The target is an archaeal late embryogenesis abundant protein LEA-2 subgroup domain-containing protein.

Target sequence: MKTFINKLFISSCGWYIMTVVSFNITKMLAEKKKLAKGKIDIKNNVTIKNVSESKLAIDPKRVALKFDFEYVAKYEPELGVIEISGETIFLAEKQVAVETIKIWNKDKKISGDFVNSLMNHILAKCNVQAVILSKDINLPAPIPLPRIK

Starting nanobody (VHH) binder, numbered sequentially along the chain: QVQLQESGGGLVQAGGSLRLSCTTSGFTWDYLASSWFRQAPGEEREFVGEINLYFGGERYADSVKGRFTISRDNAKNTFYLQMNSLKTEDTAVYYCARSKWAGSGYDPSGYDPWGQGTQVTVSS

Modelled complex:
């Protein structure tokens, strides 16, 4: 194997094997705007900002796809916000990569069974960081945390 | 364009069960919340429950907690409302809805798109 990457995205049918190459956070913002007085509503979103081919030549049979993402957690009403932006690179079979870029260029959308794995990967990384950031500025965790009763 | 269609409504006796389906068409990858609402004649649209696609977790209105369960089948682009121990007060038009924001909650204004609705009638 030419790479030492973690295989987080393995399909049971073998049609949608995408291998994570890298994950890189490029921006973190955590802002507390007002002191919370009562109920806090927390809303979360992940957006893919861009899909492009990366020039990484790790595997001659696969194409490196770069996904630029933005994670947002909003604490309403106007109590605060956490933003995490970055990029993640996946190796995909050439046909999957070509189709993915084609759909993105046409519709600015992503389609296919790998999408859940991609989003789960981004969310797993961002959720950990968002919990850390929320704690640093005394906001509730933006995701449910386990609790002991 | 994402479009939703409910199915599975009908007439059922009190104490019975019914499963509603919401089939989604279009690209749905960035719709993080899937929810059910209901509306009885002359009433405002009422939150029933929500499931978060990528953040995990479910929440339900107190009136249905323990009786209703939301589930998903990604292969069919469908999510469900399993309604058990039905009561006459559960009679309503049931709507499915989605949001790009997880945690959109009980406020109908946080949801787009919406289905056309399916009638559920619970007889005594």

Every structure and binding outcome here comes from computational prediction, and none is measured.

Mutant 1 is W101->D, in the binder's CDR3. In the starting design, which serves as the template, W101 lies against target K43, N44, N45, V72 and K74. Flagging W101->D: predicted to be far looser than the template. The mutant has no reliable placement on the target. A broad indole can cover the aliphatic parts of lysine side chains, and a short carboxylate probably cannot replace that surface, even with a complementary charge. W101 stays.

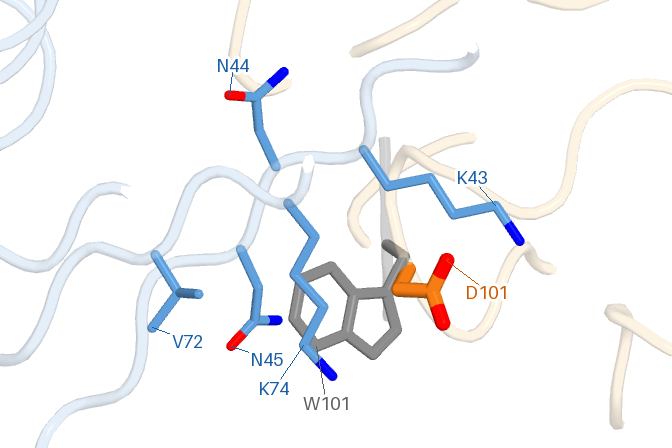
W101->D laid onto the template's pose near target K43, N44, N45, V72 and K74, with the old side chain gray, the new one orange and target residues blue. The close-ups each come from a single predicted structure, whose polar contacts are dashed; only those that persist from model to model count as bonds in the text.

Mutant 2 is F55->N + P108->E. F55, in CDR2, touches target N44, Y71 and L123, while P108, in CDR3, has no consistent partner. What this mutant does to predicted binding, relative to the template, is reduce it sharply. No dependable complex emerges. Losing a nonpolar ring beside target L123 could be responsible, as could freeing CDR3 from a proline's restraint. Neither mutation is kept.

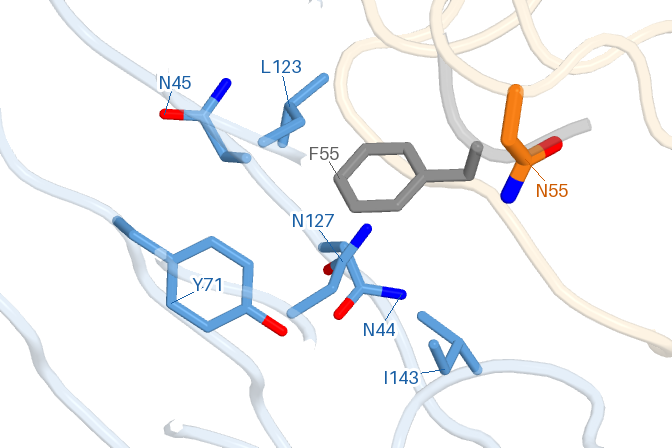
F55->N laid onto the template's pose, with target residues including N44, Y71 and L123.

Mutant 3 is A102->W + G110->D, both in CDR3. A102 makes a backbone-to-backbone hydrogen bond with target N44, and G110 has no lasting contact. Relative to the template, the pair makes the modelled interaction stronger. W102 keeps the backbone bond, and binder D110 forms a salt bridge with target K43. Binder S104 gains hydrogen bonds to the target I42 backbone, and binder W29 reaches target T47. Binder Y54 loses its hydrogen bond to target N116, while F55 and W101 lose touch with target N44 and V72, respectively. Charge pairing and longer backbone pairing plausibly secure CDR3 along the target strand, though neither mutation can be credited alone. This becomes the template.

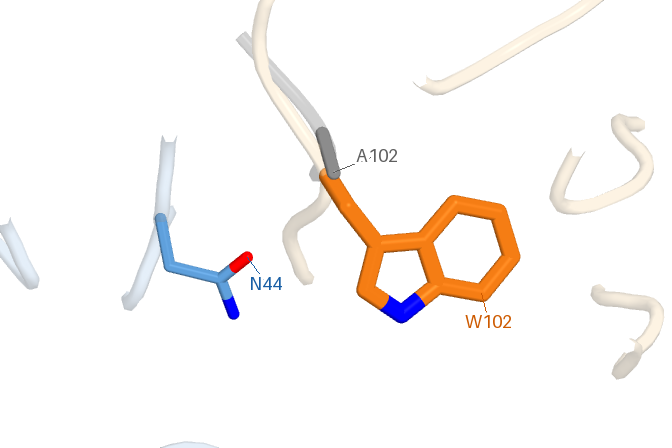
A102->W beside target N44.

Mutant 4 is R59->G + W101->L. R59, in CDR2, has no regular contact, while W101 now covers target K43, N44, N45 and K74. R59->G + W101->L on the binder: predicted binding far down against the template. The binder finds no convincing position. Leucine is hydrophobic but lacks the flat face of tryptophan, which may matter here, and the glycine could also loosen CDR2. The template stands.

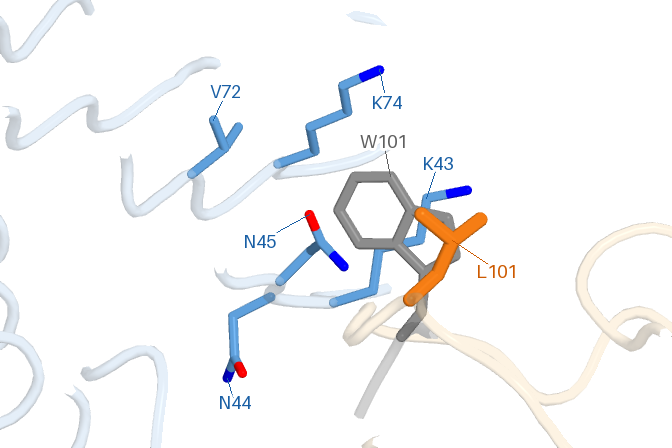
W101->L superposed on the template's pose, with target K43, N44, N45, V72 and K74.

Mutant 5 is D30->N + L32->G, both in CDR1. D30 only grazes target N45, and L32 rests against that same residue. Flagging this pair: expected to be much looser than the template. The placement is too uncertain to read contacts from. Glycine removes the leucine's packing surface and adds flexibility, while asparagine removes a charge, and either could contribute. Both are dropped.

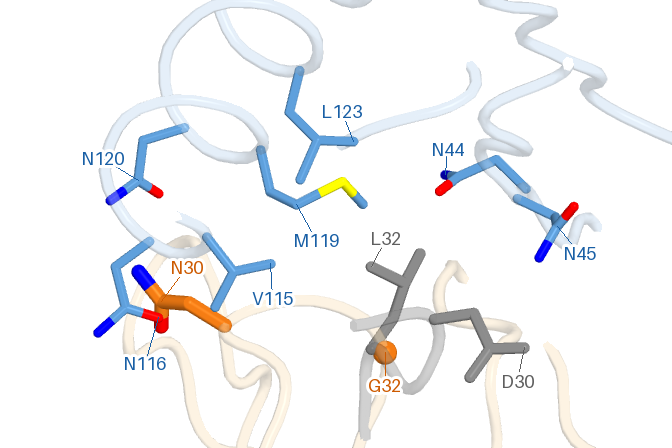
D30->N + L32->G laid onto the template's pose, with target residues including N44, N45, N116 and M119.

Mutant 6 is W29->Y, in CDR1. W29 contacts target T47, I48, K109, I110, V115 and M119, and hydrogen bonds to the target K108 backbone. What W29->Y does to computed binding, relative to the template, is improve it. Y29 sits against target I48, I110 and M119 and hydrogen bonds to the I48 backbone. Elsewhere, binder D110 adds packing against target K43, and binder K100 loses a backbone hydrogen bond to target N45. Tyrosine touches fewer residues but seems to fit better, with its ring on the hydrophobic patch and its hydroxyl able to reach the strand backbone. Y29 joins W102 and D110 in the template.

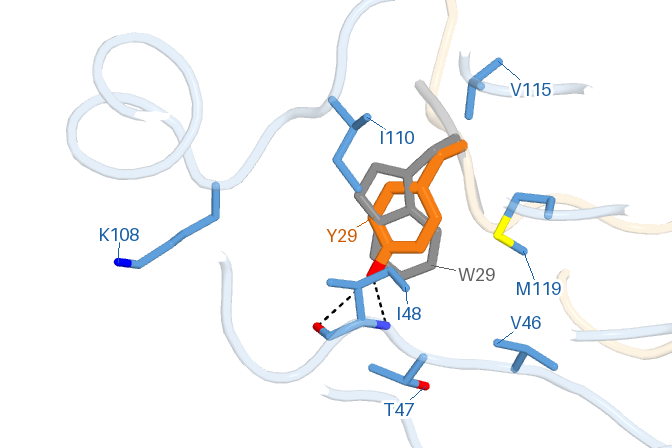
W29->Y among target residues including I48, K108, I110, V115 and M119.

Mutant 7 is W101->L alone, replacing the ring that lies over target K43, N44, N45 and K74. Relative to the template, W101->L makes the predicted interaction far weaker. No trustworthy bound arrangement remains. This separates the leucine from its partner in mutant 4, and suggests that hydrophobicity without the indole's size and shape is insufficient here. W101 is retained.

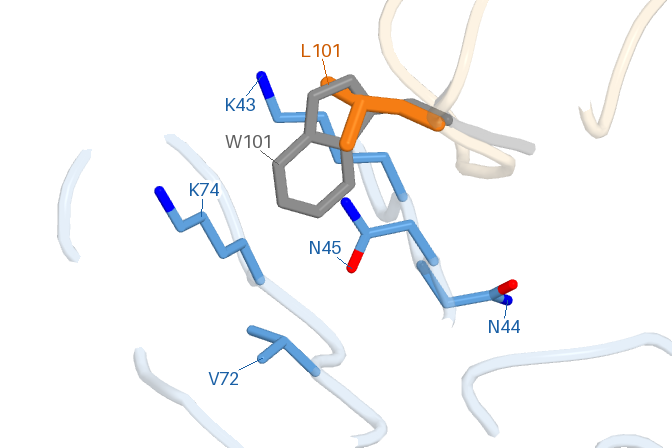
W101->L overlaid on the template's pose beside target K43, N44, N45, V72 and K74.

Mutant 8 is Y29->S. The template's Y29 hydrogen bonds to the target I48 backbone and nestles against target I48, I110 and M119. Y29->S on the binder: modelled binding steeply down against the template. S29 touches only target V115. Binder F27 loses its own contact with V115, while binder K100 regains its backbone bond to target N45. Serine keeps a hydroxyl, but it is probably too short to carry that group to the strand or to cover the patch. Y29 stays.

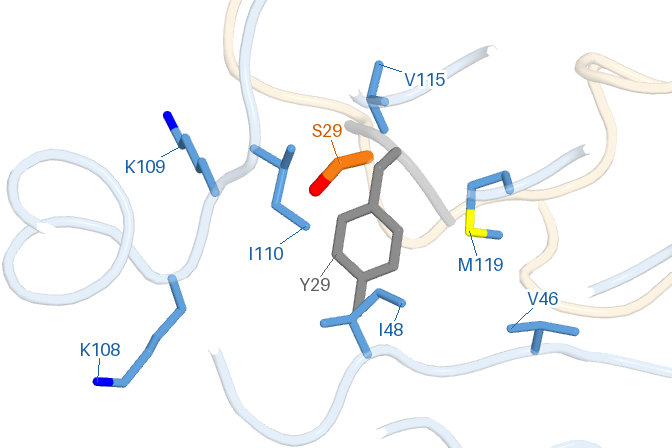
Y29->S with target residues including I48, I110, V115 and M119.

Mutant 9 is W101->K + S104->W, both in CDR3. W101 spans target K43, N44, N45 and K74, and S104 leans on target K43. Flagging the double mutation: predicted to be far looser than the template. Its contacts cannot be assigned with confidence. A lysine at 101 would replace the ring with positive charge next to target lysines, and a tryptophan at 104 might crowd the loop against the strand. The template is unchanged.

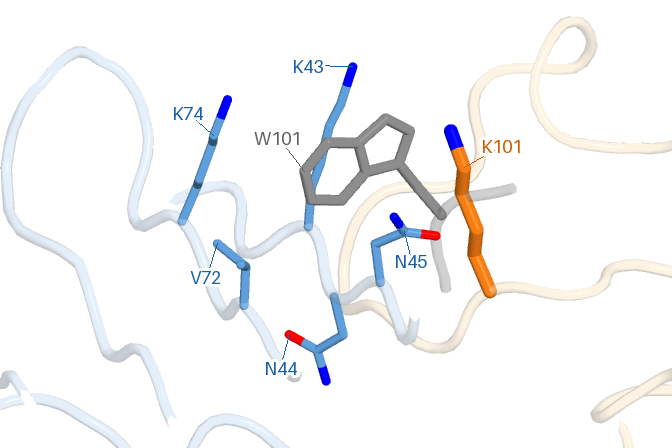
W101->K with target K43, N44, N45, V72 and K74.

Mutant 10 is K100->S + Y106->Q, also in CDR3. K100 brushes target N44 and N45, and Y106 just reaches target K39. What this mutant does to expected binding, relative to the template, is reduce it. S100 keeps the same faint contacts, and Q106 has no persistent one. Such small contact changes do not really explain the result, though the larger side chains may help to shape the loop. Neither mutation is carried forward.

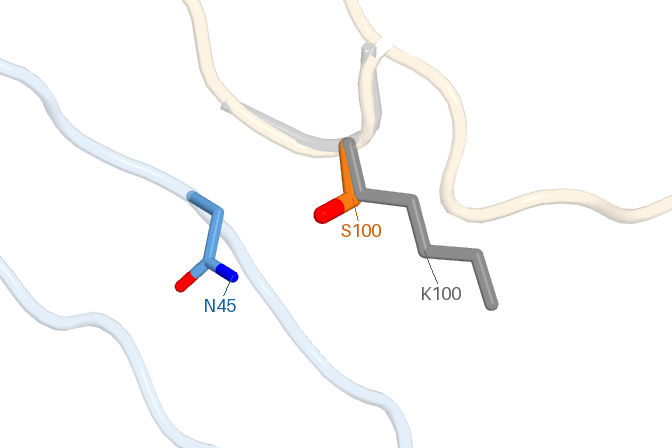
K100->S beside target N45.

Mutant 11 is D30->R + G103->I. In CDR1, D30 now skims target V46, and in CDR3, G103 lightly meets target I42 and K43. Relative to the template, these mutations make the computed interaction much weaker. No well-defined complex results. Binder position 103 lies in the stretch that follows the target strand, where a branched side chain may not fit, but the charge reversal at 30 is an equally open explanation. Both are set aside.

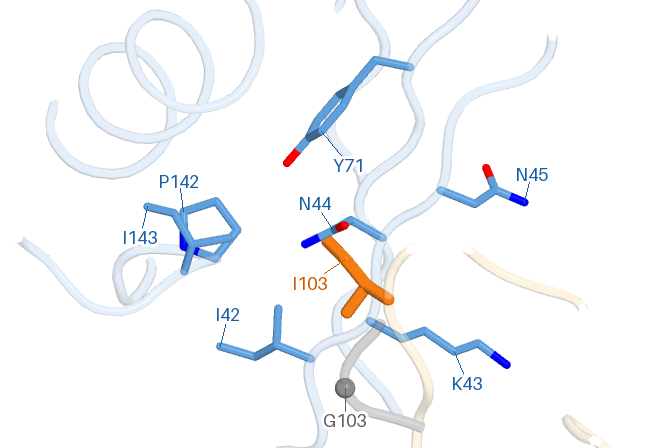
G103->I laid onto the template's pose, with target residues including I42, K43, N44 and Y71.

Mutant 12 is Y29->V + Y54->R. Y29 occupies the target I48, I110 and M119 patch, and Y54, in CDR2, lies on target helix residues N116, M119 and L123. Y29->V + Y54->R on the binder: predicted binding far below the template's. V29 makes only glancing contact with target I110 and V115. R54 hydrogen bonds to target N116 and still lies against M119 and L123. The lost packing and backbone bond at 29 are a plausible cause, although a cost from the arginine cannot be excluded. Both tyrosines stay.

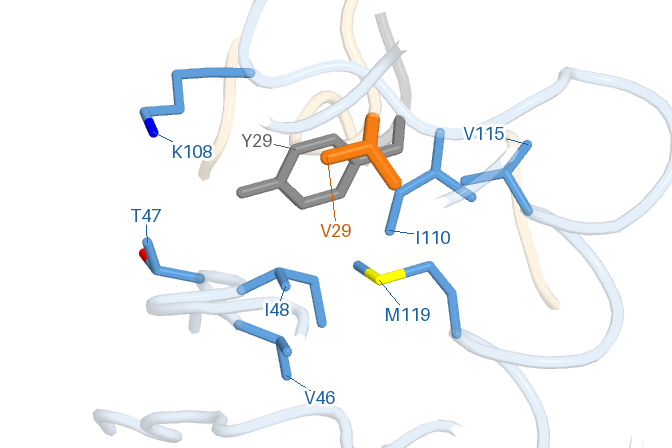
Y29->V among target residues including I48, I110, V115 and M119.

Mutant 13 is Y54->L + W101->M. Y54 contacts target N116, M119 and L123, and W101 contacts target K43, N44, N45 and K74. Flagging these two: expected to be much looser than the template. The binder does not settle into a credible position. Both mutations trade a flat ring for an aliphatic chain. The result fits a need for tryptophan at 101, and so says little about leucine at 54. The template holds.

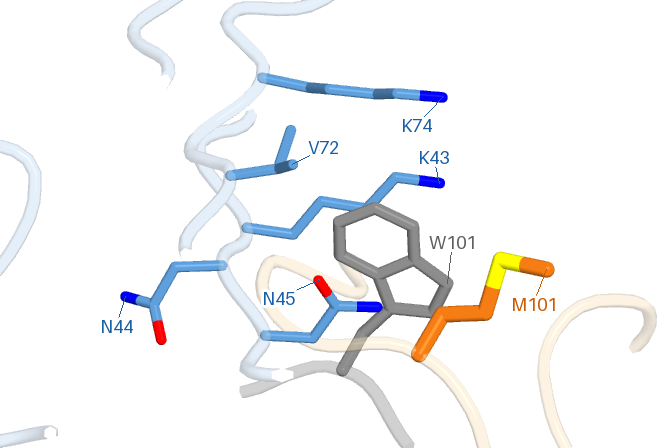
W101->M superposed on the template's pose near target K43, N44, N45, V72 and K74.

Mutant 14 is F27->D + Y29->I, both in CDR1. F27 rests on target V115, and Y29 combines packing on target I48, I110 and M119 with its bond to the I48 backbone. What the pair does to modelled binding, relative to the template, is reduce it greatly. D27 has no stable contact. I29 covers target I48, I110, V115 and M119, but its side chain cannot hydrogen bond. Nonpolar packing at 29 apparently does not offset the combined loss of that bond and the F27 ring. Neither is kept.

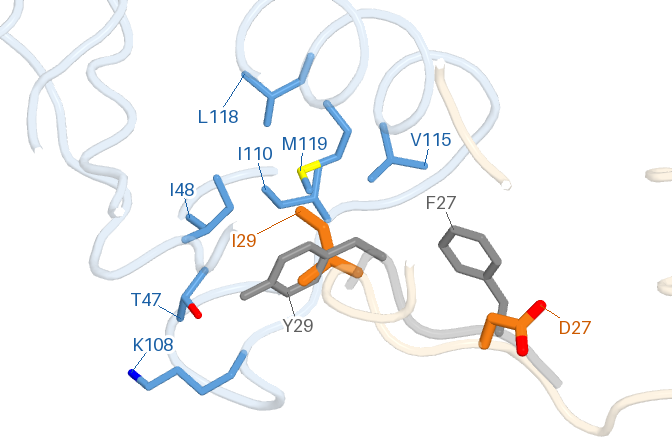
F27->D + Y29->I with target residues including I48, I110, V115 and M119.

Mutant 15 is W102->L. The only steady contact of this CDR3 residue is its backbone hydrogen bond with target N44. Relative to the template, W102->L makes the predicted interaction far weaker. No reliable binding geometry is found. The contacts do not explain this, since leucine has the same backbone groups and alanine makes that bond in the starting design. An effect on loop conformation is possible. W102 remains.

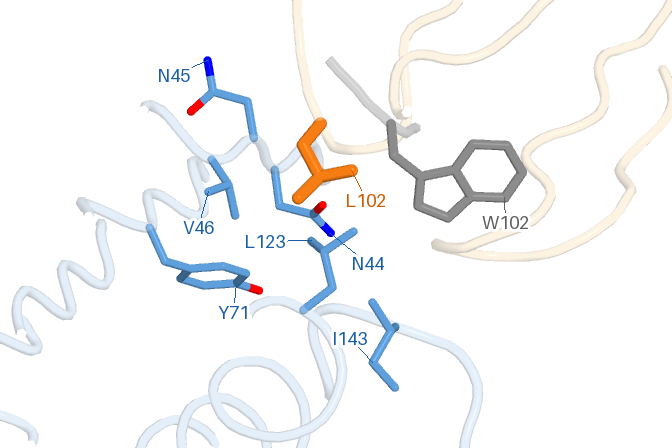
W102->L laid onto the template's pose, with target residues including N44, Y71, L123 and I143.

Mutant 16 is W101->Y, exchanging one aromatic for another at the position that covers target K43, N44, N45 and K74. W101->Y on the binder: computed binding sharply down against the template. The binder adopts a different pose, with Y101 against target K109, I110 and S111. Even another aromatic ring seems unable to hold CDR3 at its former site, which points to a specific fit for the larger indole. The template keeps W101.

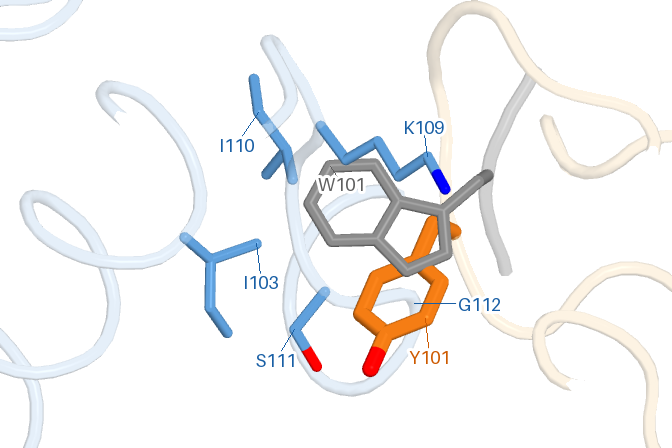
W101->Y, with the old binder laid onto the new pose, beside target I103, K109, I110, S111 and G112.

Mutant 17 is L32->P + F55->G. L32 sits against target N45, and F55 against target L123. Flagging this combination: predicted to be far looser than the template. The binder shifts, so that P32 meets target G112 and V115 and G55 only brushes target N45. Binder F27 leaves target V115, and binder Y29 loses both its packing and its hydrogen bond at target I48. Proline restricts a backbone and glycine relaxes one, so altered loop shapes may be displacing residues that are not themselves mutated. Both mutations are dropped.

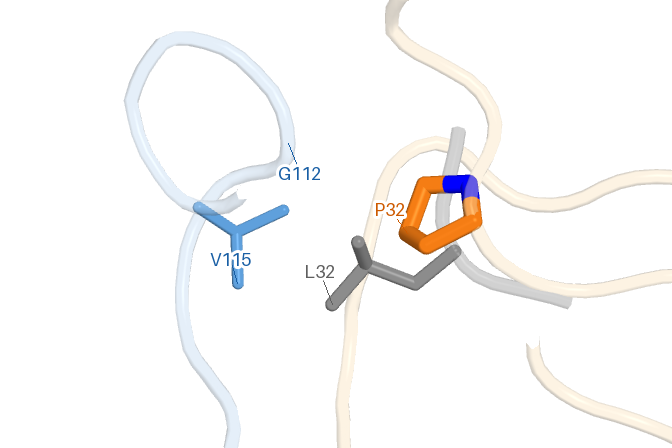
L32->P, with the old binder laid onto the new pose, next to target G112 and V115.

Mutant 18 is Y29->S + F55->D. Y29 holds the target I48 backbone and the I48, I110 and M119 patch, while F55 touches target L123. What this mutant does to predicted binding, relative to the template, is reduce it. S29 contacts target I110 and hydrogen bonds to its backbone, and D55 grazes target N120. Binder F27 moves from target V115 to target I103, K109 and S111. The drop is milder than with Y29->S alone, perhaps because the rearranged CDR1 contacts partly compensate. The template stays as it is.

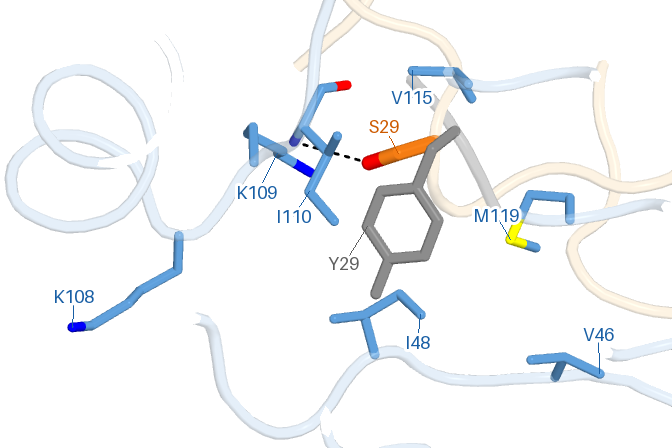
Y29->S among target residues including I48, K109, I110 and V115.

The best design overall is mutant 6, which carries W29->Y + A102->W + G110->D. It is predicted to bind far better than the start, with moderate confidence in the modelled interface.

Final sequence: QVQLQESGGGLVQAGGSLRLSCTTSGFTYDYLASSWFRQAPGEEREFVGEINLYFGGERYADSVKGRFTISRDNAKNTFYLQMNSLKTEDTAVYYCARSKWWGSGYDPSDYDPWGQGTQVTVSS

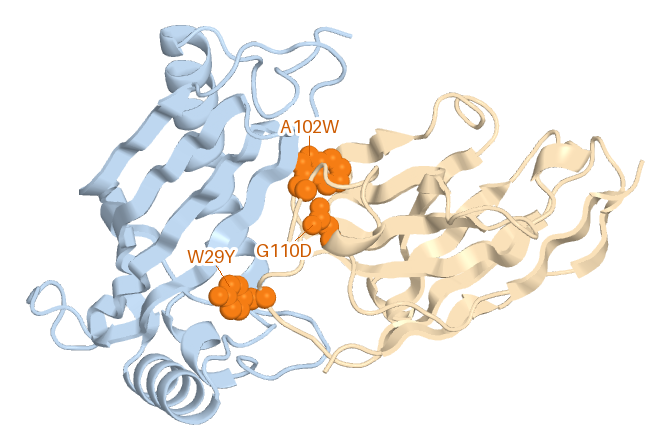
The whole final complex, with the target pale blue, the binder pale orange and the side chains that differ from the start as orange spheres.

The predictions favor a binder that lays CDR3 along target K43 to N45 while CDR1 and CDR2 cover the nearby hydrophobic surface. The clearest preference is for tryptophan at binder 101, over target K43, N44, N45 and K74. At binder 29 they favor tyrosine, which both covers target I48, I110 and M119 and hydrogen bonds to the I48 backbone. Tryptophan is workable there but ranks lower. Binder W102 and D110 are favored as a pair, with a backbone bond to target N44 and a salt bridge to target K43.

Binder F27, Y54 and F55 place aromatic rings along the target helix from V115 to L123, and binder L32 rests on target N45. These four are changed only in double mutants, so their separate importance is uncertain. The predictions disfavor aspartate, leucine or even tyrosine at 101, serine at 29 and leucine at 102. More tentatively, they disfavor aliphatic residues at 29, glycine or proline at 32, and added bulk at 103 or 104, where CDR3 runs close to the target strand.